Mutating an antibody Fv against a MoaD/ThiS family protein

The target, a MoaD/ThiS family protein from a Planctomycetaceae bacterium, had the sequence MQLKIRYETLLKRAAGVARQSIDVAETQDVRDIVGELASQANNKVRSMLVDAAGNMQPSLLIFVNDCQVNASDSCPLSDGDEITLMSPISGG

The starting antibody Fv was VH: DVQLQESGPGLVKPSQSLSLTCTVTGYSITDGYLVNWIRQFPGNELEWMGYILYSGLYNYNPSLKSRISITRDTSKNQFFLQLNPVTTEDTATYYCARLDLENLSLLYWGQGTLVTVSA VL: DIKMTQSPSLMSASPGEKVTMTCSASSSVVYLYWYQQKPRSSPKPWIYLASGLASGVPARFSGSGSGTSYSLTISSMEAEDAATYYCQQGLGMRPTFGAGTKLEIK

Modelled complex:
């Protein structure tokens, strides 16, 4: 499935882009998507998405089609869904 | 500076719909703020109801999800709360409160409006 | 959901006394804020990120803590400090609040 990724605020600045697309397996959820984006990202973006152990940062806000989702819950995704990522406070 | 003002009816009957408007003034209509709806019950307990950004990103308190709608009109710089249906337990002072995501993340509250739900 | 517990619910202090009130969380929190509310007024920003003073807050106020345990301290009570103080966890996108500490002047 193809997903649209949108970066907001400080995360947009760190990524250097506002948007991208990603192709992923149909069974992947929001946590899997964040992990995939972190694996491809520069060090600054990666540190805003995940900690050193690879767990999602507690400050990371995730929206699927504009509705905030709880990253600890399973969130099934469909082809064409838009995932928005926002980090409201950076470490510096 | 930036001001938030809640408005709407002060009295609503049980089983009807509560509708409130939050009008934001003192900044250009372009950015950066999200608006929370927060209510304070007569015993002073605070309850977060939900938020929306002017861009449309939103979240609701799960306890209210079946009854709440938060919307906005960016051309009027206004945000809206609907709660339907209401009971006497929804009697509270309702606030809209802005948050600047890039600056300190403090909530800056409007004046509040008392809504009484009574037969 | 993270439950915030404030203690005491009510306290009194004479002018010049040191005042300390506490806020504890049911699990570790990252972002902790304090608001001051006076009668017939909305809450005002007071302390951000556990220890930073909001604009216009007197230097006699301080905040401290981490993890699950936080406090607000007034080094020398003044009559204008009589108010209810609320702690809040979260970034304001999904906050939860304590029940408040009402501080009265003796």
């Amino acid at each position: 499935m193809q997903l649209k990724i949108r970066y907001e605020t400080l995360l947009k600045r760190a990524a250097g882009v506002a948007r991208q697309s990603i192709d992923v397996a149909e069974t992947q959820d929001v946590r899997d998507i964040v992990g995939e984006l972190a694996s491809q990202a520069n060090n600054k973006v990666r540190s805003m998405l995940v900690d050193a152990a690879g767990n999602m940062q507690p400050s990371l806000l995730i929206f699927v089609n504009d509705c905030q989702v709880n990253a600890s819950d399973s969130c099934p995704l469909s082809d064409g869904d838009e995932i928005t990522l926002m980090s409201p406070i950076s470490g510096g | 500076d930036v001001q938030l003002q809640e408005s709407g009816p002060g009295l609503v009957k049980p089983s009807q719909s509560l509708s409130l408007t939050c009008t934001v003034t003192g900044y250009s209509i372009t950015d950066g703020y999200l608006v929370n709806w927060i209510r304070q019950f007569p015993g002073n307990e605070l309850e977060w109801m939900g938020y929306i950004l002017y861009s449309g990103l939103y979240n609701y308190n799960p306890s209210l999800k079946s009854r709440i709608s938060i919307t906005r009109d960016t051309s009027k710089n206004q945000f809206f709360l609907q709660l339907n249906p209401v009971t006497t337990e929804d009697t509270a002072t309702y606030y809209c409160a802005r948050l600047d995501l890039e600056n300190l993340s403090l909530l800056y509250w409007g004046q509040g409006t008392l809504v009484t739900v009574s037969a | 959901d993270i439950k915030m517990t404030q203690s005491p619910s009510l306290m009194s202090a004479s002018p010049g006394e040191k005042v300390t009130m506490t806020c504890s969380a049911s699990s570790s929190v990252v972002y902790l804020y304090w608001y001051q509310q006076k009668p017939r007024s909305s809450p005002k920003p007071w302390i951000y990120l556990a220890s930073g003073l909001a604009s216009g807050v007197p230097a006699r106020f301080s905040g401290s803590g981490s993890g699950t345990s936080y406090s607000l301290t007034i080094s020398s009570m003044e009559a204008e400090d009589a108010a209810t103080y609320y702690c809040q966890q979260g970034l304001g996108m999904r906050p939860t609040f304590g029940a408040g500490t009402k501080l009265e002047i003796k």

The site spanned target strand residues, including the hydrophobic L61, F63 and M86, and the loops around S59, Q68 and P88. Heavy-chain CDR-H2 covered target F63 and D66 to Q68, while the light chain touched target P58, S59, L61, P88 and I89. Numbering runs sequentially along each chain. All structures and effects were computed with a model of the interface, and none was measured. Each step was made from, and compared with, the best design so far, the incumbent.

Step 1, heavy-chain L57->M and Y58->D, was predicted to impair binding severely. No reliable pose emerged. The leucine had rested on target F63, D66 and T84, and the tyrosine had lain against target D66 and C67 while pairing its backbone with D66 and Q68. An aspartate beside that acidic loop may have been repelled.

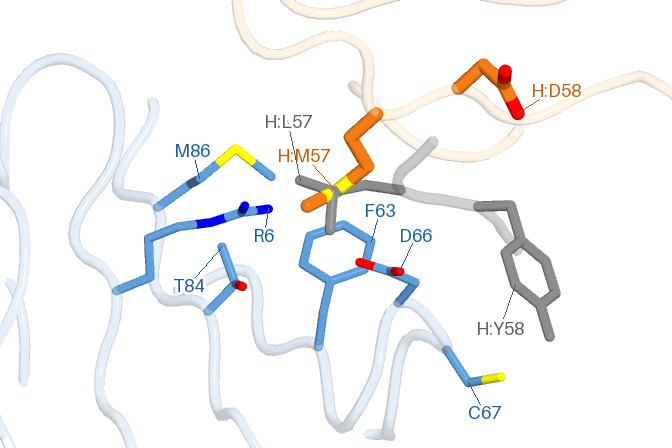
Heavy-chain L57->M and Y58->D near target F63, D66 and C67, with old side chains gray, new ones orange and target residues blue. Only one of the repeated predictions is pictured each time, with dashes for its possible hydrogen bonds; a bond that most other predictions lack is treated as absent in the text.

Step 2, heavy-chain G32->D and L57->P, gave a design more likely to bind, by the model, and it became the incumbent. The glycine in CDR-H1 had made no lasting contact, whereas the aspartate touched target T9 and formed a salt bridge with target R13, despite lying near the like-charged E8. The proline kept the leucine's contacts, added target R6 and may have stiffened CDR-H2. Heavy-chain S55 also gained a hydrogen bond to target E8.

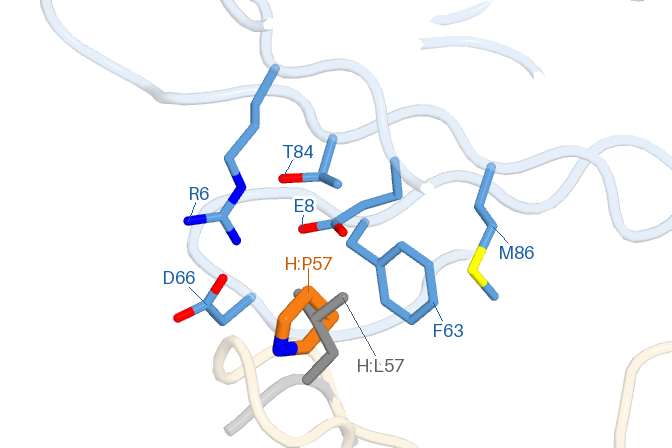
Heavy-chain L57->P among target R6, F63, D66 and T84.

In step 3, heavy-chain Y51->S and L101->F made binding much less likely, by the model. The tyrosine had covered target F63 and hydrogen-bonded to target Q68, and the short serine did neither. The phenylalanine in CDR-H3 kept the leucine's contacts with target T9 and M86 and added P88, so the missing tyrosine was the more visible loss.

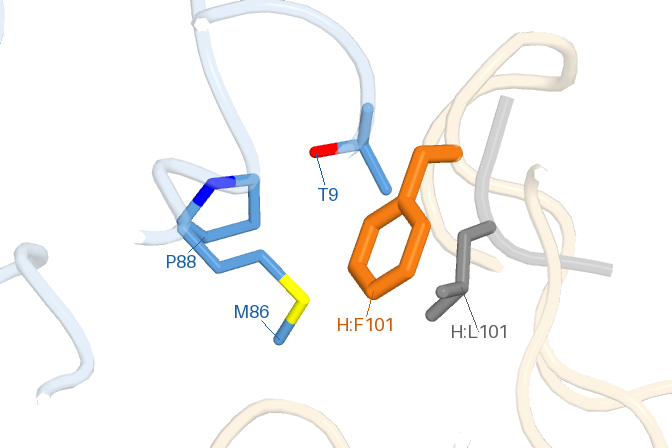
Heavy-chain L101->F beside target T9, M86 and P88.

Step 4 combined heavy-chain S55->Y, E102->Y and L104->Y with light-chain M93->I, and was predicted to impair binding greatly. The model could not settle on a pose. Bulky rings had replaced the serine bonded to target E8, the glutamate paired with target R13 and the leucine on target P88, while the methionine had only grazed target L61. Crowding and the lost charge pair were both plausible causes.

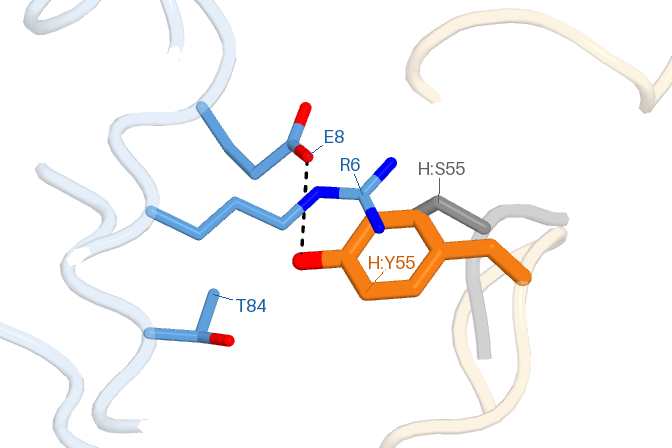
Heavy-chain S55->Y near target R6, E8 and T84.

With heavy-chain S55->G and G56->P, step 5 was far less likely to bind, by the model. Its placement on the target was uncertain. The hydroxyl that had bonded to target E8 was gone. Heavy-chain G56 had only brushed target D66, but glycine permits backbone angles that proline forbids, so the CDR-H2 turn may have been distorted.

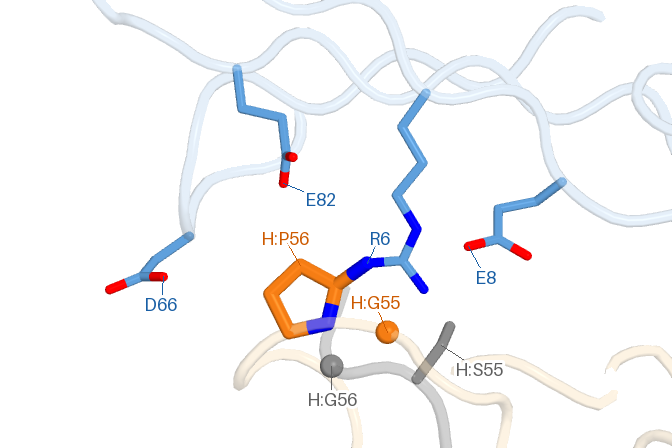
Heavy-chain S55->G and G56->P near target R6, E8 and D66.

Step 6 introduced heavy-chain L53->I and N59->S with light-chain G92->Q. It was predicted to improve binding and replaced the incumbent. The isoleucine still lay on target M86, and the serine preserved the hydrogen bond to target Q68. The clearest change was in CDR-L3, where the glycine had scarcely reached the target. The glutamine packed against target L61 and hydrogen-bonded to Q68 and to the backbone of P58 and L60. Its amide, both donor and acceptor, suited this polar edge, although no variant tested it alone.

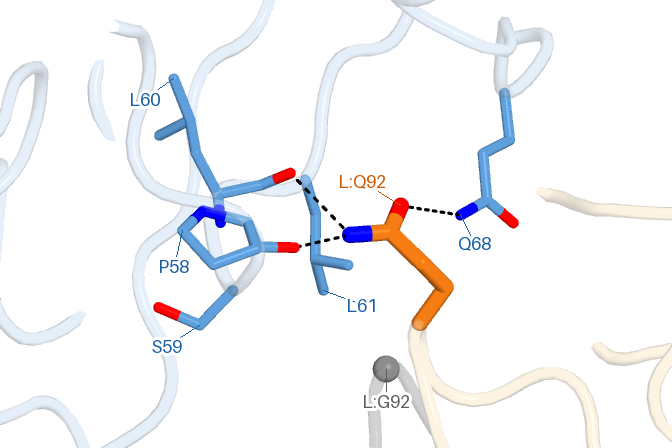
Light-chain G92->Q among target P58, L60, L61 and Q68.

Heavy-chain S55->D, S59->K and N103->S, in step 7, were predicted to impair binding sharply. No dependable pose was found. The aspartate put a negative charge where a hydroxyl had bonded to target E8, and the long lysine replaced a small partner of target Q68. Either could have been responsible, whereas the asparagine had held no stable contact.

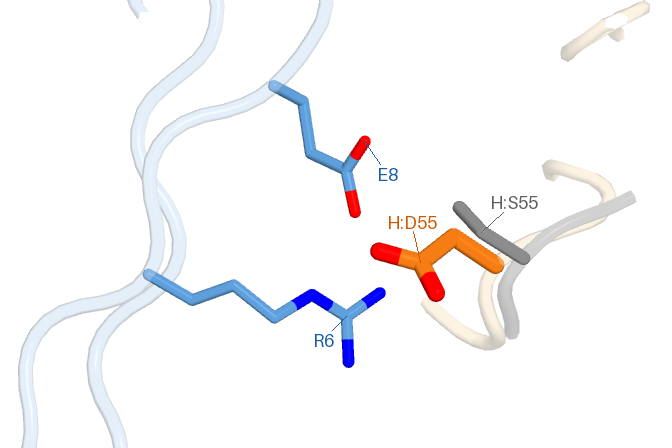
Heavy-chain S55->D near target R6 and E8, with the variant laid onto the earlier design's pose.

Step 8, heavy-chain E102->D and light-chain A54->I, made binding more likely, by the model, and both mutations were carried forward. The shorter acid kept the salt bridge to target R13, and light-chain position 54 stayed clear of the target. Heavy-chain I53 gained contact with target F63, while light-chain Q92 lost its bond to target Q68. These small shifts did not clearly explain the gain.

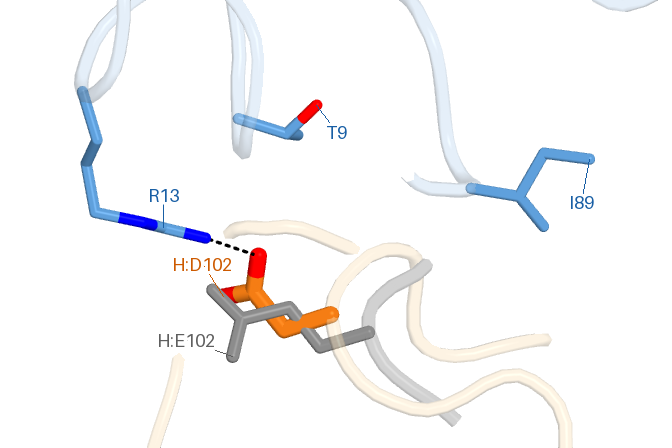
Heavy-chain E102->D near target T9, R13 and I89.

Step 9, heavy-chain D31->N and light-chain M93->Q, left predicted binding about the same, and the incumbent stayed. Neither residue at heavy-chain position 31 engaged the target. The methionine had lain against target Q68, V69 and N70, whereas the glutamine only skimmed Q68 and N70, which suggested that this packing contributed little.

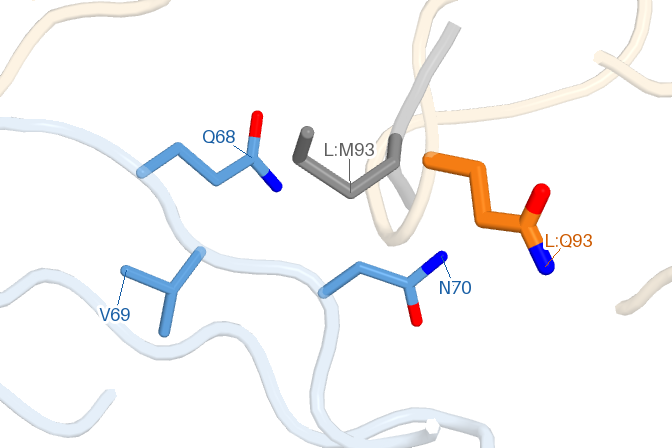
Light-chain M93->Q beside target Q68, V69 and N70.

In step 10, heavy-chain Y58->F, S59->K and L101->M with light-chain Y31->L were predicted to impair binding heavily. The complex had no trustworthy pose. All the replaced residues had touched the target, including the CDR-L1 tyrosine, which had bonded to the backbone of target S59 and covered P88 and I89. Leucine has no hydroxyl for such a bond. The lysine, shared with step 7, was another suspect.

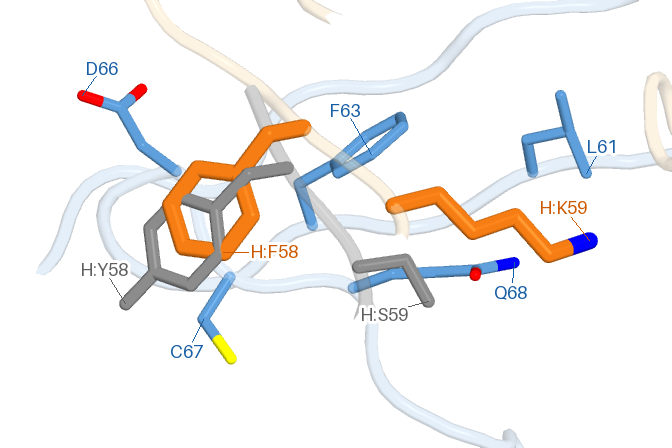
Heavy-chain Y58->F and S59->K near target F63, D66, C67 and Q68.

Step 11, heavy-chain P57->V, S59->N and D102->L, produced a design much less likely to bind, by the model. The valine still met target F63 and D66, and the asparagine still bonded to target Q68. The leucine, however, lost touch with the target, making the vanished salt bridge to R13 the likeliest cause.

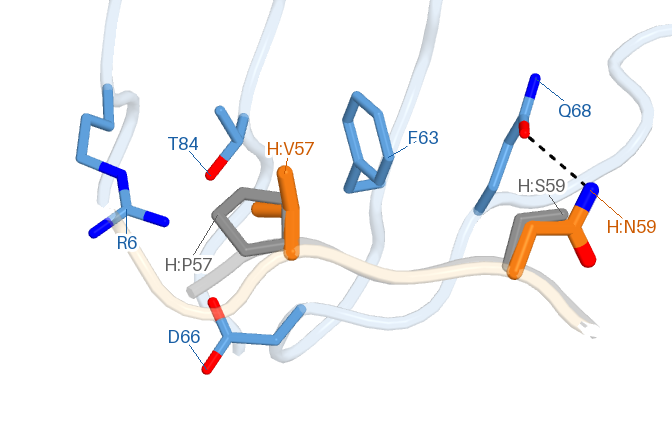
Heavy-chain P57->V and S59->N near target F63, D66 and Q68.

Heavy-chain D102->E and light-chain Y31->R, in step 12, were predicted to impair binding. The glutamate did not hold target R13, although it had in earlier designs. The arginine gave up the tyrosine's backbone bond and its packing on target S59 and P88, and only brushed I89. A flat ring probably suited this surface better than a flexible, charged chain.

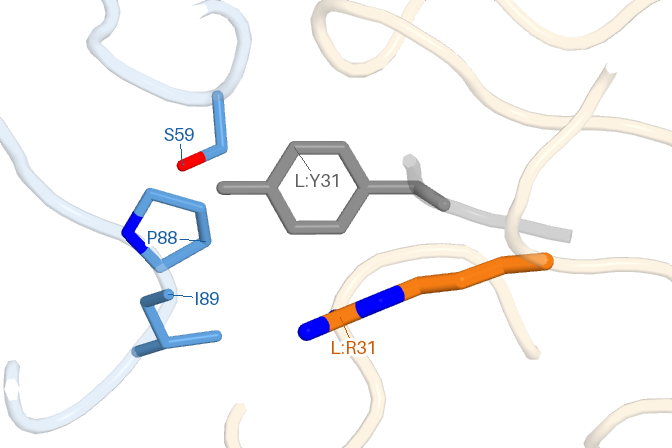
Light-chain Y31->R beside target S59, P88 and I89.

Step 13 brought heavy-chain D32->N, Y51->N and P57->K together with light-chain L91->N, and binding became far less likely, by the model. No convincing pose remained. Polar side chains had replaced the tyrosine and proline on target F63 and the leucine on target L61, probably leaving the hydrophobic patch poorly covered. The acid near target T9 was also gone.

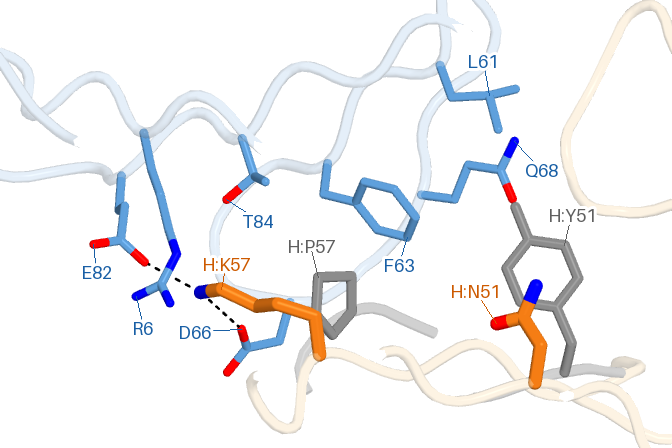
Heavy-chain P57->K and Y51->N near target L61, F63, D66 and Q68.

After heavy-chain I29->N and D31->N in step 14, the design was about as likely to bind as before, by the model, and was not kept. Neither CDR-H1 position held the target before or after. The intermittent bond from heavy-chain S55 to target E8 reappeared without evident benefit.

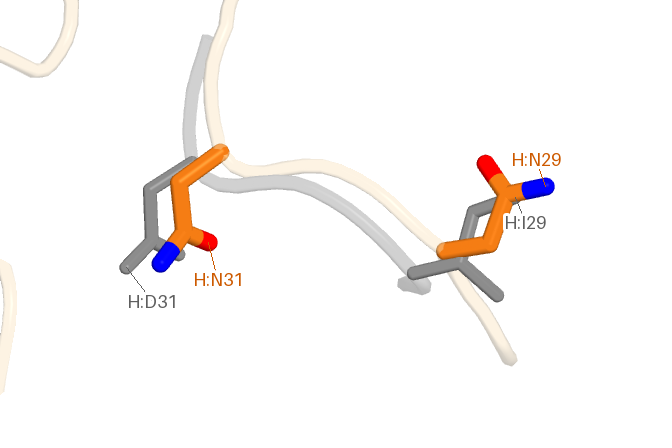
Heavy-chain I29->N and D31->N, with no target residue close enough to be drawn.

Step 15, heavy-chain L104->F and light-chain Q92->E, was predicted to impair binding severely. The phenylalanine stayed on target P88. The glutamate still touched target L61 but lost the bonds to the backbone of P58 and L60, presumably because a carboxylate cannot donate to backbone carbonyls. The salt bridge from heavy-chain D102 to target R13 also disappeared.

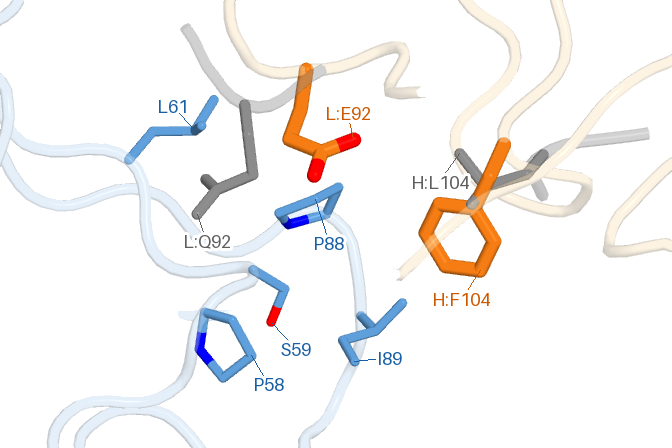
Light-chain Q92->E and heavy-chain L104->F near target P58, L61 and P88, with the old binder laid onto the new pose.

In step 16, heavy-chain L101->F and light-chain L49->F made binding less likely, by the model. The heavy-chain ring kept target T9 but traded M86 for P88, and neighboring D102 lost its salt bridge to target R13. The light-chain ring lost the leucine's faint touch on target I89. Together with step 3, this hinted that phenylalanine was too bulky at heavy-chain position 101.

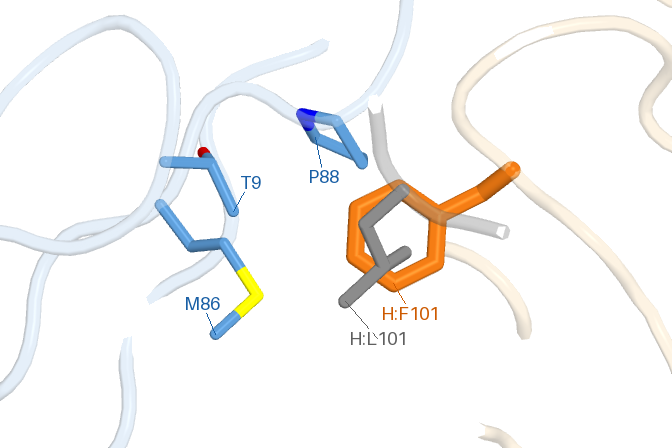
Heavy-chain L101->F among target T9, M86 and P88.

Step 17 combined heavy-chain D31->N with light-chain M93->Q, R94->Q and P95->G. It was predicted to improve binding and became the incumbent. The first two mutations had been neutral in step 9, which pointed to the last two, by themselves or in combination with the others. Light-chain positions 94 and 95 made no lasting target contact before or after, so contacts did not explain the gain. A change in CDR-L3 flexibility or charge was one possibility.

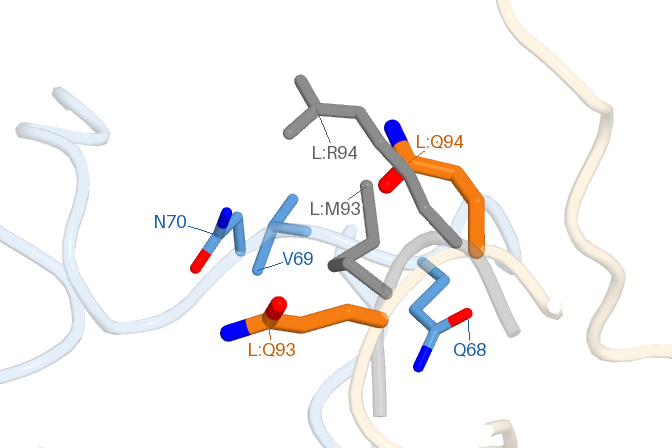
Light-chain M93->Q and R94->Q near target Q68, V69 and N70.

Step 18, heavy-chain G56->R and light-chain L91->T, was predicted to impair binding greatly. The model gave no firm pose. The leucine had packed on target L61 and bonded through its backbone to target Q68, and threonine offered less hydrophobic surface. As in step 5, removing the CDR-H2 glycine may also have strained the turn.

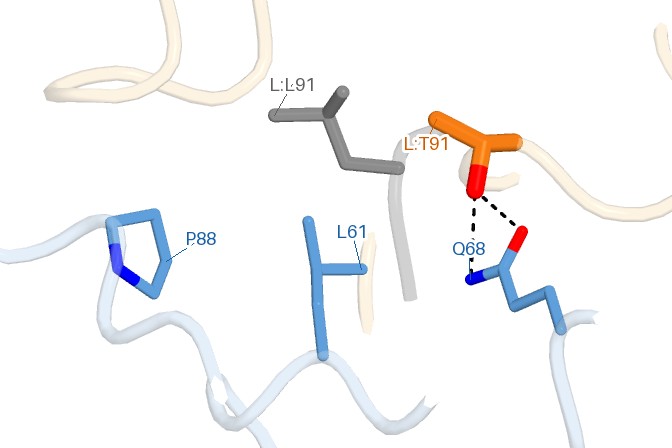
Light-chain L91->T near target L61, Q68 and P88.

The best design, from step 17, was far more likely to bind than the starting Fv, by the model, and had a confidently predicted interface. It carried the mutations of steps 2, 6, 8 and 17, and its sequence was VH: DVQLQESGPGLVKPSQSLSLTCTVTGYSITNDYLVNWIRQFPGNELEWMGYIIYSGPYSYNPSLKSRISITRDTSKNQFFLQLNPVTTEDTATYYCARLDLDNLSLLYWGQGTLVTVSA VL: DIKMTQSPSLMSASPGEKVTMTCSASSSVVYLYWYQQKPRSSPKPWIYLASGLISGVPARFSGSGSGTSYSLTISSMEAEDAATYYCQQGLQQQGTFGAGTKLEIK

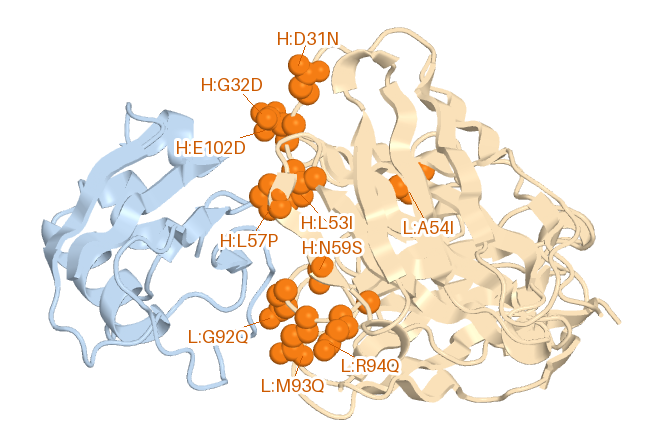
The whole final complex, with the target pale blue, the binder pale orange and side chains that differ from the start as orange spheres.

The predictions favored hydrophobic cover for target L61, F63, M86 and P88, supplied by heavy-chain Y51, I53, P57, L101 and L104 and light-chain L91. They favored acids at heavy-chain positions 32 and 102 facing target R13, and small hydrogen-bonding residues at heavy-chain positions 55 and 59 for target E8 and Q68. Heavy-chain Y58 paired with the backbone of the target D66 to Q68 loop, while light-chain Y31 and Q92 offered hydrogen-bond donors to the backbone around target P58 and S59.

Since mutations always came in groups, the warnings are inferences. The predictions disfavored acids at heavy-chain positions 55 and 58 or light-chain position 92, lysine at heavy-chain position 59, and aromatic rings at heavy-chain positions 101 and 104. They also disfavored replacing heavy-chain Y51 or G56, or light-chain Y31 or L91.